# Fitting a minibinder to an archaeal GTP-binding protein

A tryptophan sits on one of the target's strands, the only one in a binding site built from strands, a loop and a short stretch of helix. The target is a small GTP-binding protein from Candidatus Lokiarchaeota archaeon, and its partner here is a helical minibinder of 63 residues. All structures and binding effects below are computed, not measured, and may be mistaken.

Target sequence: MDSKFVFKILLLGDKSVGKTTLTYKYVTGSFKRNIKQTIGVDIFSKFLTFHGKEIKFQLWDFGGHKRFRQILPKYTVGANAVLLLYDITNFSSFEHLSSWLQFIAENTKDIPILLIGAKKDLVEMREVPFEKGEEFSKDADLEKFFEISSLTGKNVEKVFEELMKILMIKKKLNIET

Starting binder: MSRRERLLELVHEYFDLTDPEKQKKVLDEMEEIAKKVEDEDWREWYLSLVKRERPNVAARERR

The two are predicted to dock like this:
Amino acid sequence: MDSKFVFKILLLGDKSVGKTTLTYKYVTGSFKRNIKQTIGVDIFSKFLTFHGKEIKFQLWDFGGHKRFRQILPKYTVGANAVLLLYDITNFSSFEHLSSWLQFIAENTKDIPILLIGAKKDLVEMREVPFEKGEEFSKDADLEKFFEISSLTGKNVEKVFEELMKILMIKKKLNIET
Amino acid sequence: MSRRERLLELVHEYFDLTDPEKQKKVLDEMEEIAKKVEDEDWREWYLSLVKRERPNVAARERR
């Protein structure tokens, strides 16, 4: 009986959209500002249990610095899903999503993508309406759309709960097919 | 294979493993190679990762 599963999750999106803060919030339960990036990549493990099975998420937080562009495809090897982030207070980060989708299409094979509008706690500074994120996700046939706040924790756990459901279904279908 | 390429392989291997004894061996090799990396940013990144992960592995080993 195989009771242990390991899933590799890529966090992609422009720098400063909140990939590292989301990762840190989910893994530790704490919010941390001013996280330093020495090479623009952080990798964390999160262990959890789902219906009696032990699950490990590898969270690959890619900072997007130019000096690491050549190795970025190597970091996608074996990825099971993508959390694609934009900042709801920064329209440019939303505009760049199409380029990120192209990168994902070129470097992965038919893995689920969840679209994440980050910094929901900063609603007074919103530049991207919720409906635009919803429409983009539908038009691009993405798996799910959420807006989150790593500061308050809003929807952070829900994103990973939904991601786990998607991955468990997909793994079962791949194994049984 | 360069030290950087080997270290990336070890990082993938470490995070794919769930067995703490095997993880410990990978961290040992990673640390040994990382000490020889000339680029300060990469060297510090790998060494910081090992330092961070060792307690996590040790805690699971003692369960």

At the outset, the binder's first helix lays L8, H12 and F15 against the target, with H12 on that tryptophan, W60. The third helix contributes D41, W42, W45, R52 and R60. Each step mutates the template, meaning the best design so far. Mutated positions always belong to the binder.

## Step 1: L to W at position 8, T to W at position 18

For this double tryptophan variant, we'd expect stronger binding than the starting design's. In the first helix, L8 lies against target K74 and Y75, whereas W8 meets target W60 and K74. In the following loop, T18 only grazes the target, but W18 spreads across its K4, V6, F47, E54, I55 and K56.

The broad rings plausibly bury enough surface to outweigh a lost hydrogen bond between binder H12 and target K8, though their contributions can't be separated. Both mutations enter the template.

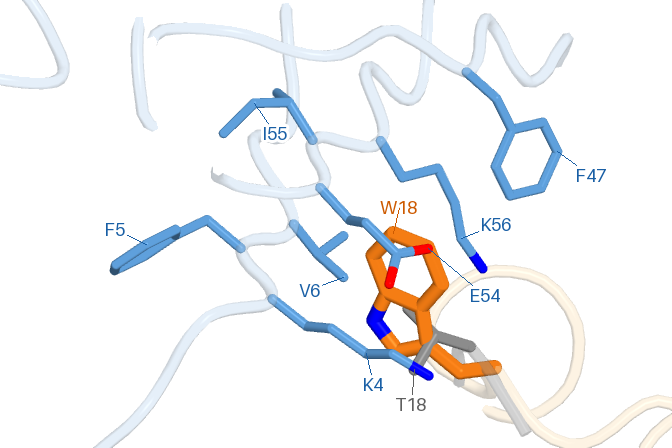
T to W at position 18 near target V6, F47 and K56, with the old side chain gray, the new one orange and target residues blue. The close-ups each come from a single predicted structure, whose polar contacts are dashed; a bond that most other predictions lack is treated as absent in the text.

## Step 2: W to T at position 18, R to E at position 60

Owing to these two mutations, the predicted complex weakens sharply. T18 keeps only target K4 from the tryptophan's wide patch. Near the end of the third helix, R60 rests on target F47, while E60 merely brushes target K4. Both mutations give up contact with that phenylalanine, which may account for part of the drop. The template stays.

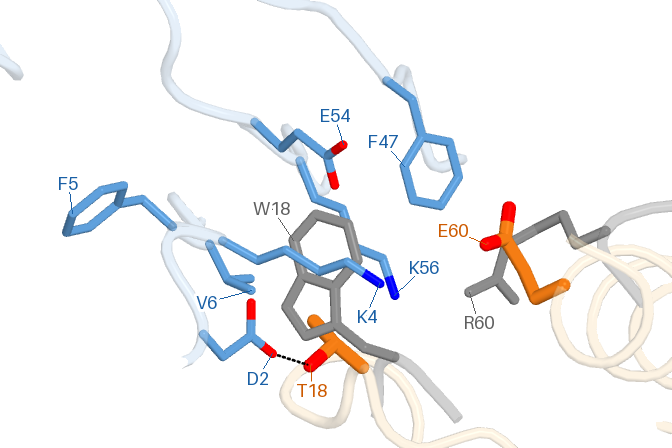
W to T at position 18 and R to E at position 60, near target K4, V6 and F47.

## Step 3: Y to R at position 14, D to T at position 39

This variant looks like a far worse binder than the template in the prediction, which finds no reliable placement for it. Y14, in the first helix, hardly reaches target K56, while the loop residue D39 forms a salt bridge with target R67. Losing that charge pair could matter, or Y14 could support the binder's own fold. Neither mutation is kept.

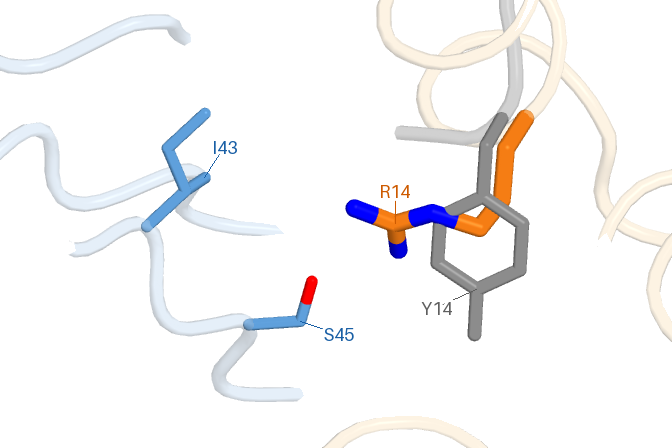
Y to R at position 14, with target I43 and S45.

## Step 4: R to V at position 52

Per the model, R to V at position 52 probably impairs recognition of the target. From the third helix, R52 hydrogen-bonds to the backbone of target I43 and leans on target F44. Valine finds target V41 instead, but its short side chain can't donate a hydrogen bond, a likely reason for the decline. Binder F15 also loses touch with target F44. Arginine stays.

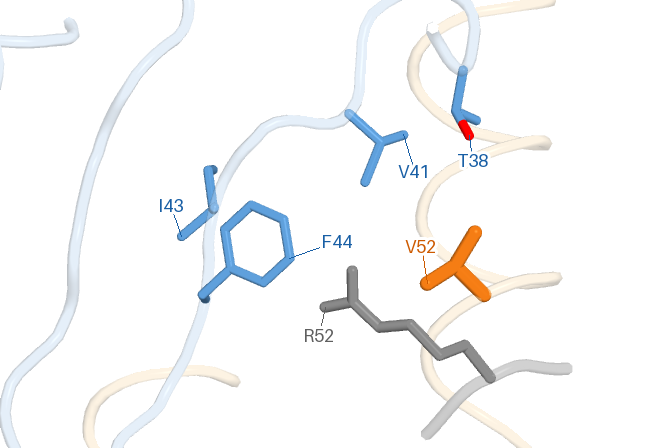
R to V at position 52, beside target V41, I43 and F44.

## Step 5: R to L at position 4

With R to L at position 4, we'd expect binding on par with the template's. Neither side chain makes a lasting contact with the target from this spot early in the first helix, so trading charge for a nonpolar group seems to matter little. The template keeps R4.

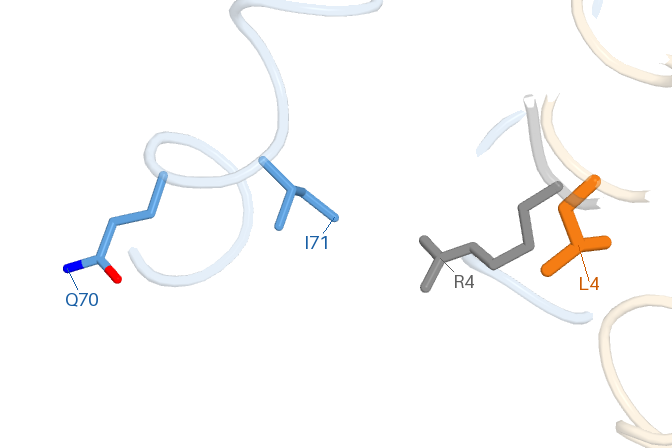
R to L at position 4, with target Q70 and I71.

## Step 6: W to V at position 8, F to Y at position 15

These mutations weaken the modelled complex. V8 touches target Y75 but gives up target W60 and K74. Y15 preserves the backbone hydrogen bonds to target K56 and Q58, yet loses target F44, as does binder R52. Binder V11 gains contact with target W60 and Y75, apparently without making up the difference. Either mutation could be responsible, and both are dropped.

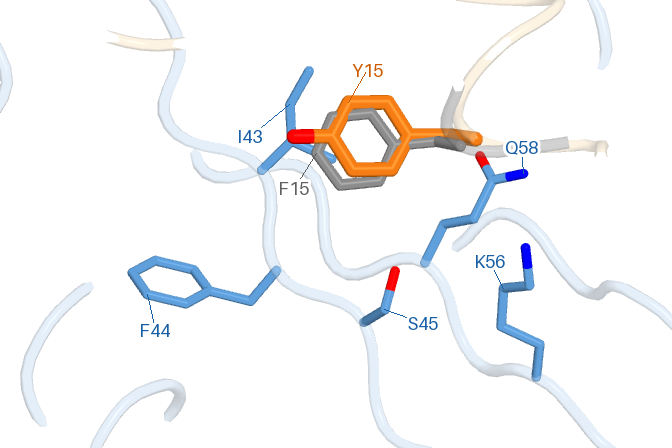
F to Y at position 15, among target I43, F44, K56 and Q58.

## Step 7: H to N at position 12

In the prediction, H to N at position 12 looks like neither a gain nor a loss. The histidine ring rests on target W60, and the smaller asparagine only skims it. That suggests this particular contact contributes little. H12 remains in the template.

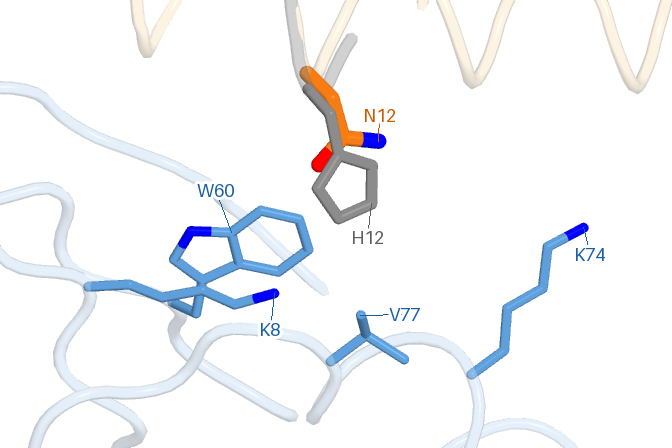
H to N at position 12, near target K8, W60 and K74.

## Step 8: F to Y at position 15, R to A at position 52

According to the model, this pair probably impairs recognition. Y15 again lacks the contact with target F44. A52 touches target I35, but surrenders arginine's hold on target F44 and the I43 backbone. The hydrogen bond from binder H12 to target K8 returns, as it does in steps 2 and 6, without rescuing the variant. The template is unchanged.

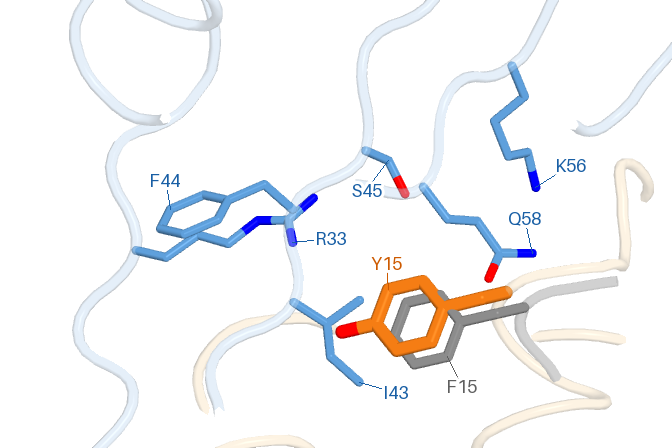
F to Y at position 15, with target R33, I43, F44 and Q58.

## Step 9: W to H at position 42

For W to H at position 42, we'd expect stronger binding than the template's. Early in the third helix, W42 lies against target I71, whereas H42 sits on I39 in the target's loop. Next door, binder D41 trades its salt bridge with target R67 for packing and a backbone hydrogen bond with target T38.

The smaller, more polar ring may let this end of the helix settle against the loop. H42 joins the template.

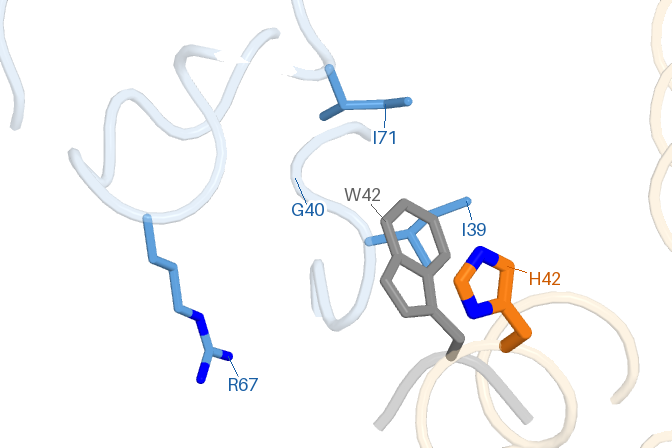
W to H at position 42, among target I39, G40, R67 and I71.

## Step 10: F to Y at position 15, D to Q at position 16

Owing to these neighboring mutations, the computed complex becomes much weaker. Y15 gains a hydrogen bond to the backbone of target I43, but loses target F44 and the backbone bond to target Q58. Q16 rests on target V6, abandoning aspartate's hydrogen bond to that same Q58. Loosening the grip on this strand is a plausible cause. Neither mutation carries forward.

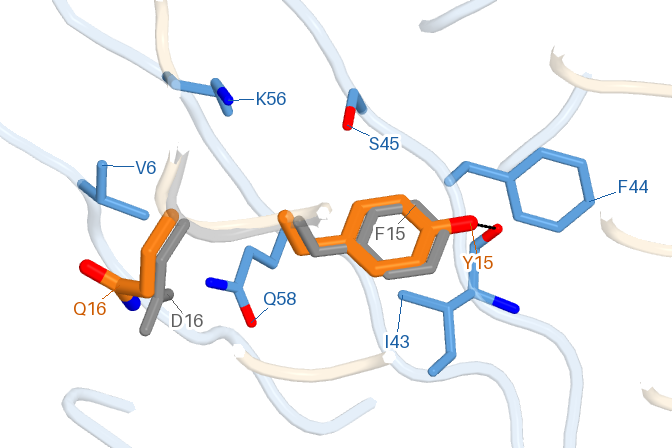
F to Y at position 15 and D to Q at position 16, near target V6, I43, F44 and Q58.

## Step 11: R to H at position 52

As modelled, R to H at position 52 looks like a far worse fit than the template offers. By now, R52 forms a salt bridge with target D42, bonds to the target's I43 backbone and lies against its I35 and F44. Histidine holds none of these steadily. Shorter and mostly uncharged, it probably lacks both the reach and the charge for the job, so R52 stays.

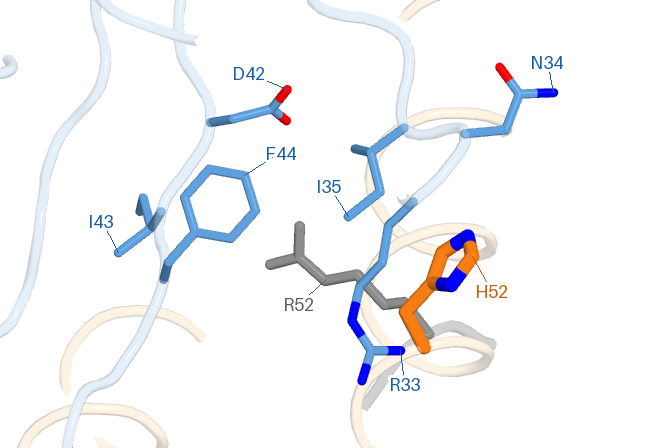
R to H at position 52, beside target I35, D42, I43 and F44.

## Step 12: W to I at position 18, W to D at position 45

For this variant, we'd expect much weaker binding than the template's. I18 retains target K4, V6 and K56 but misses F47, E54 and I55. In the third helix, W45 covers target I35, I39, V41 and I43 and hydrogen-bonds to the V41 backbone. D45 keeps I39 from that cluster and bonds to target T38 instead.

A small charged group seems ill suited to such a hydrophobic patch, although the two effects aren't isolated. Both tryptophans stay.

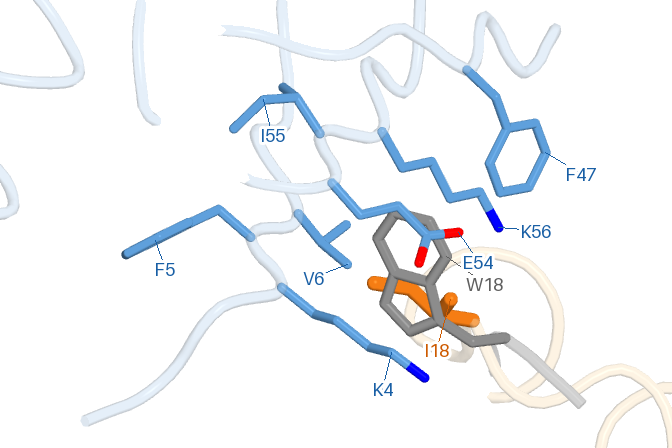
W to I at position 18, with target K4, V6, F47 and K56.

## Step 13: S to V at position 48, R to E at position 52

With these third-helix mutations, the predicted complex weakens greatly and the binder shifts. V48 loses serine's contact with target I35, and E52 trades all of arginine's partners for a glancing touch on target T38. Binder D41 and H42 let go of the target's loop, with D41 returning to target R67. Repulsion between E52 and target D42 could drive the move, though V48 may contribute. The template stands.

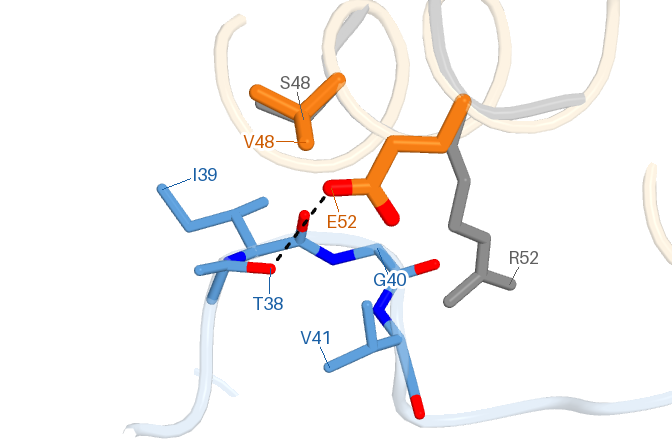
R to E at position 52 and S to V at position 48 near target T38, I39 and V41, with the old binder laid onto the new pose.

## Step 14: Y to T at position 14, R to K at position 60

This variant looks like a far worse binder in the model, which can't place it with confidence. In the template, Y14 only grazes target K56, and R60 lies on target F47. As in step 3, replacing Y14 coincides with an uncertain pose. That hints at a structural role, but the contacts don't explain it and Y14 isn't changed alone. Both mutations are discarded.

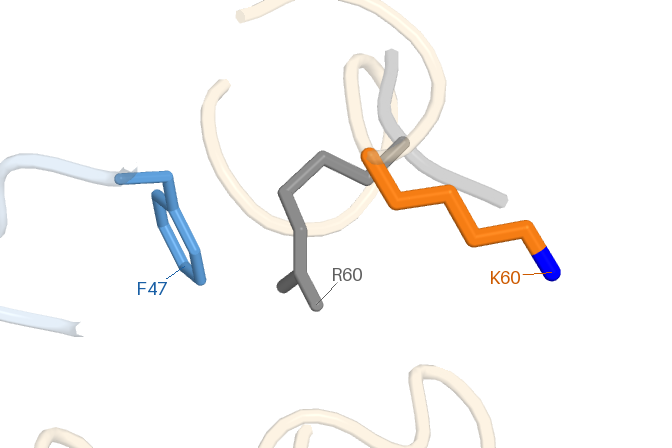
R to K at position 60 beside target F47, with the variant laid onto the earlier design's pose.

## Step 15: R to K at position 60

Per the model, R to K at position 60 alone probably impairs recognition. Both side chains are positive and both rest on target F47, so the contacts show no clear cause. Arginine's flat guanidinium group may stack better on the ring. The milder drop suggests that replacing Y14 adds to the damage in step 14. R60 stays.

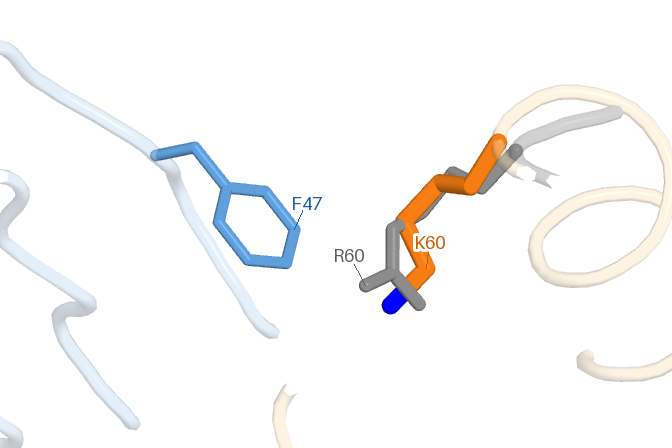
R to K at position 60, next to target F47.

## Step 16: F to L at position 15

With F to L at position 15, we'd expect far weaker binding than the template's. Leucine keeps the backbone hydrogen bonds and still meets target I43 and Q58, but not F44. Binder D16 loses its bond to target Q58, and binder W45 stops packing against target V41. New hydrogen bonds to target D42 and S45 apparently don't compensate. Shape seems to matter here beyond hydrophobicity, and F15 is retained.

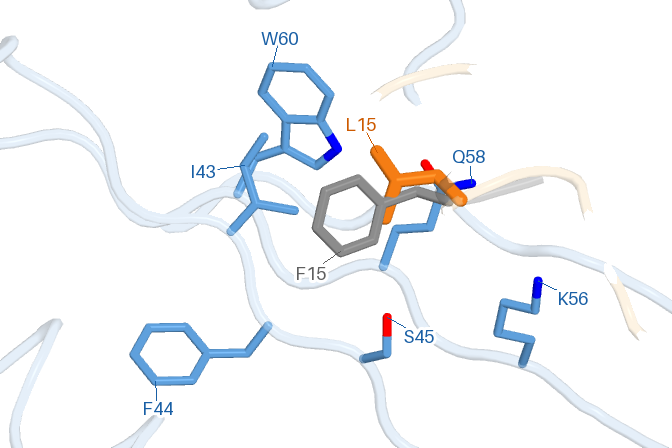
F to L at position 15, among target I43, F44, Q58 and W60.

## Step 17: F to Q at position 15

Owing to F to Q at position 15, the predicted complex weakens severely, leaving no trustworthy pose to inspect. A flexible polar amide is presumably a poor substitute for a phenyl ring nestled against target I43, F44 and Q58. The template keeps its phenylalanine.

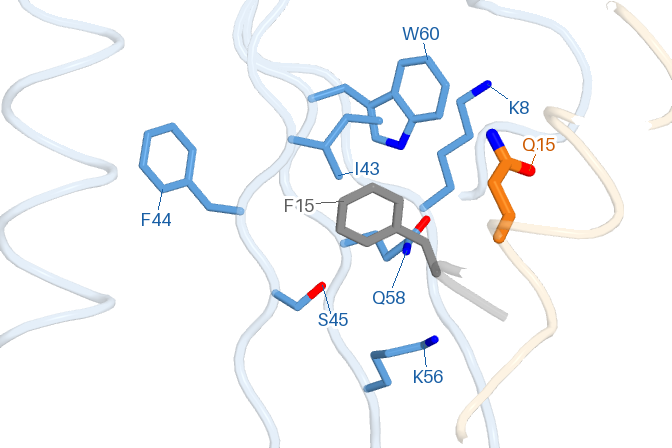
F to Q at position 15, with target I43, F44, K56 and Q58.

## Step 18: W to T at position 18, R to K at position 52

In the prediction, this variant looks like a much worse binder, and its position on the target is unresolved. Threonine probably can't cover W18's patch around target V6 and F47. Lysine keeps the charge but may not bridge target D42 and the I43 backbone as arginine does. Their shares of the loss are unknown, and neither is adopted.

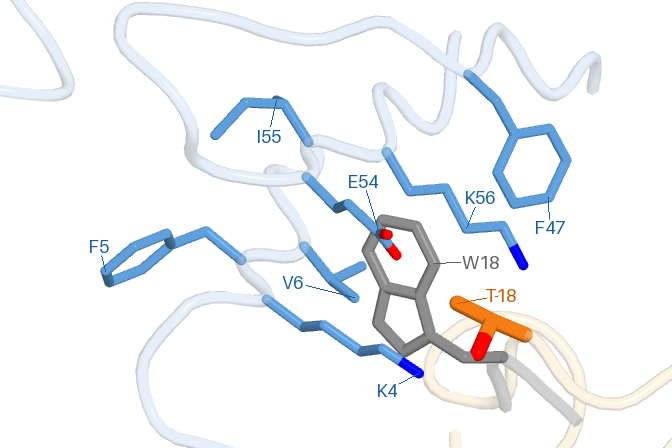
W to T at position 18, near target K4, V6, F47 and K56.

## The final design: L to W at position 8, T to W at position 18, W to H at position 42

The best design overall is the template from step 9. It is predicted to bind far better than the starting binder, with a confidently modelled interface.

Final binder: MSRRERLWELVHEYFDLWDPEKQKKVLDEMEEIAKKVEDEDHREWYLSLVKRERPNVAARERR

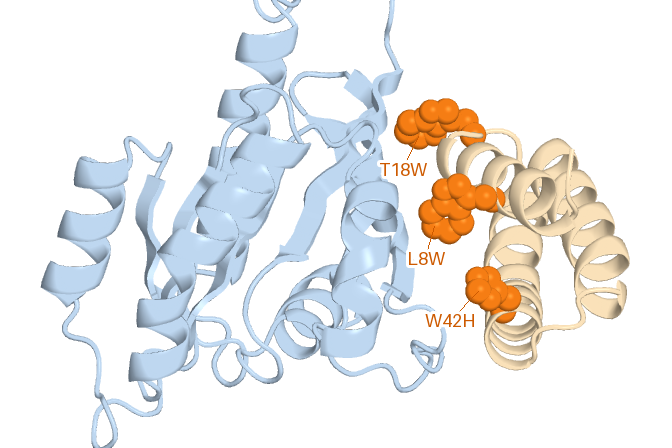
The whole final complex, with the target pale blue, the binder pale orange and side chains that differ from the start as orange spheres.

## What this target wants from a binder

The predictions favor aromatic side chains spread along the target's strands, supported by backbone hydrogen bonds. Single mutations make the clearest case for phenylalanine at binder position 15, against target I43, F44 and Q58, and for arginine at position 52, reaching target D42 and the I43 backbone. They also favor arginine over lysine at position 60, on target F47, and histidine over tryptophan at position 42, beside target I39.

Paired mutations give less direct support to tryptophans at binder position 8, on target W60, K74 and Y75; at position 18, across the patch around target V6 and F47; and at position 45, in the hydrophobic cluster around target V41. Binder positions 4 and 12 tolerate the one substitution tried at each.

The predictions argue against shrinking those tryptophans, putting a short or acidic residue at position 52, or casually replacing binder Y14. They also discourage trusting swaps that seem conservative: leucine at position 15 and lysine at position 60 each lower predicted binding, as does every pair that includes tyrosine at position 15.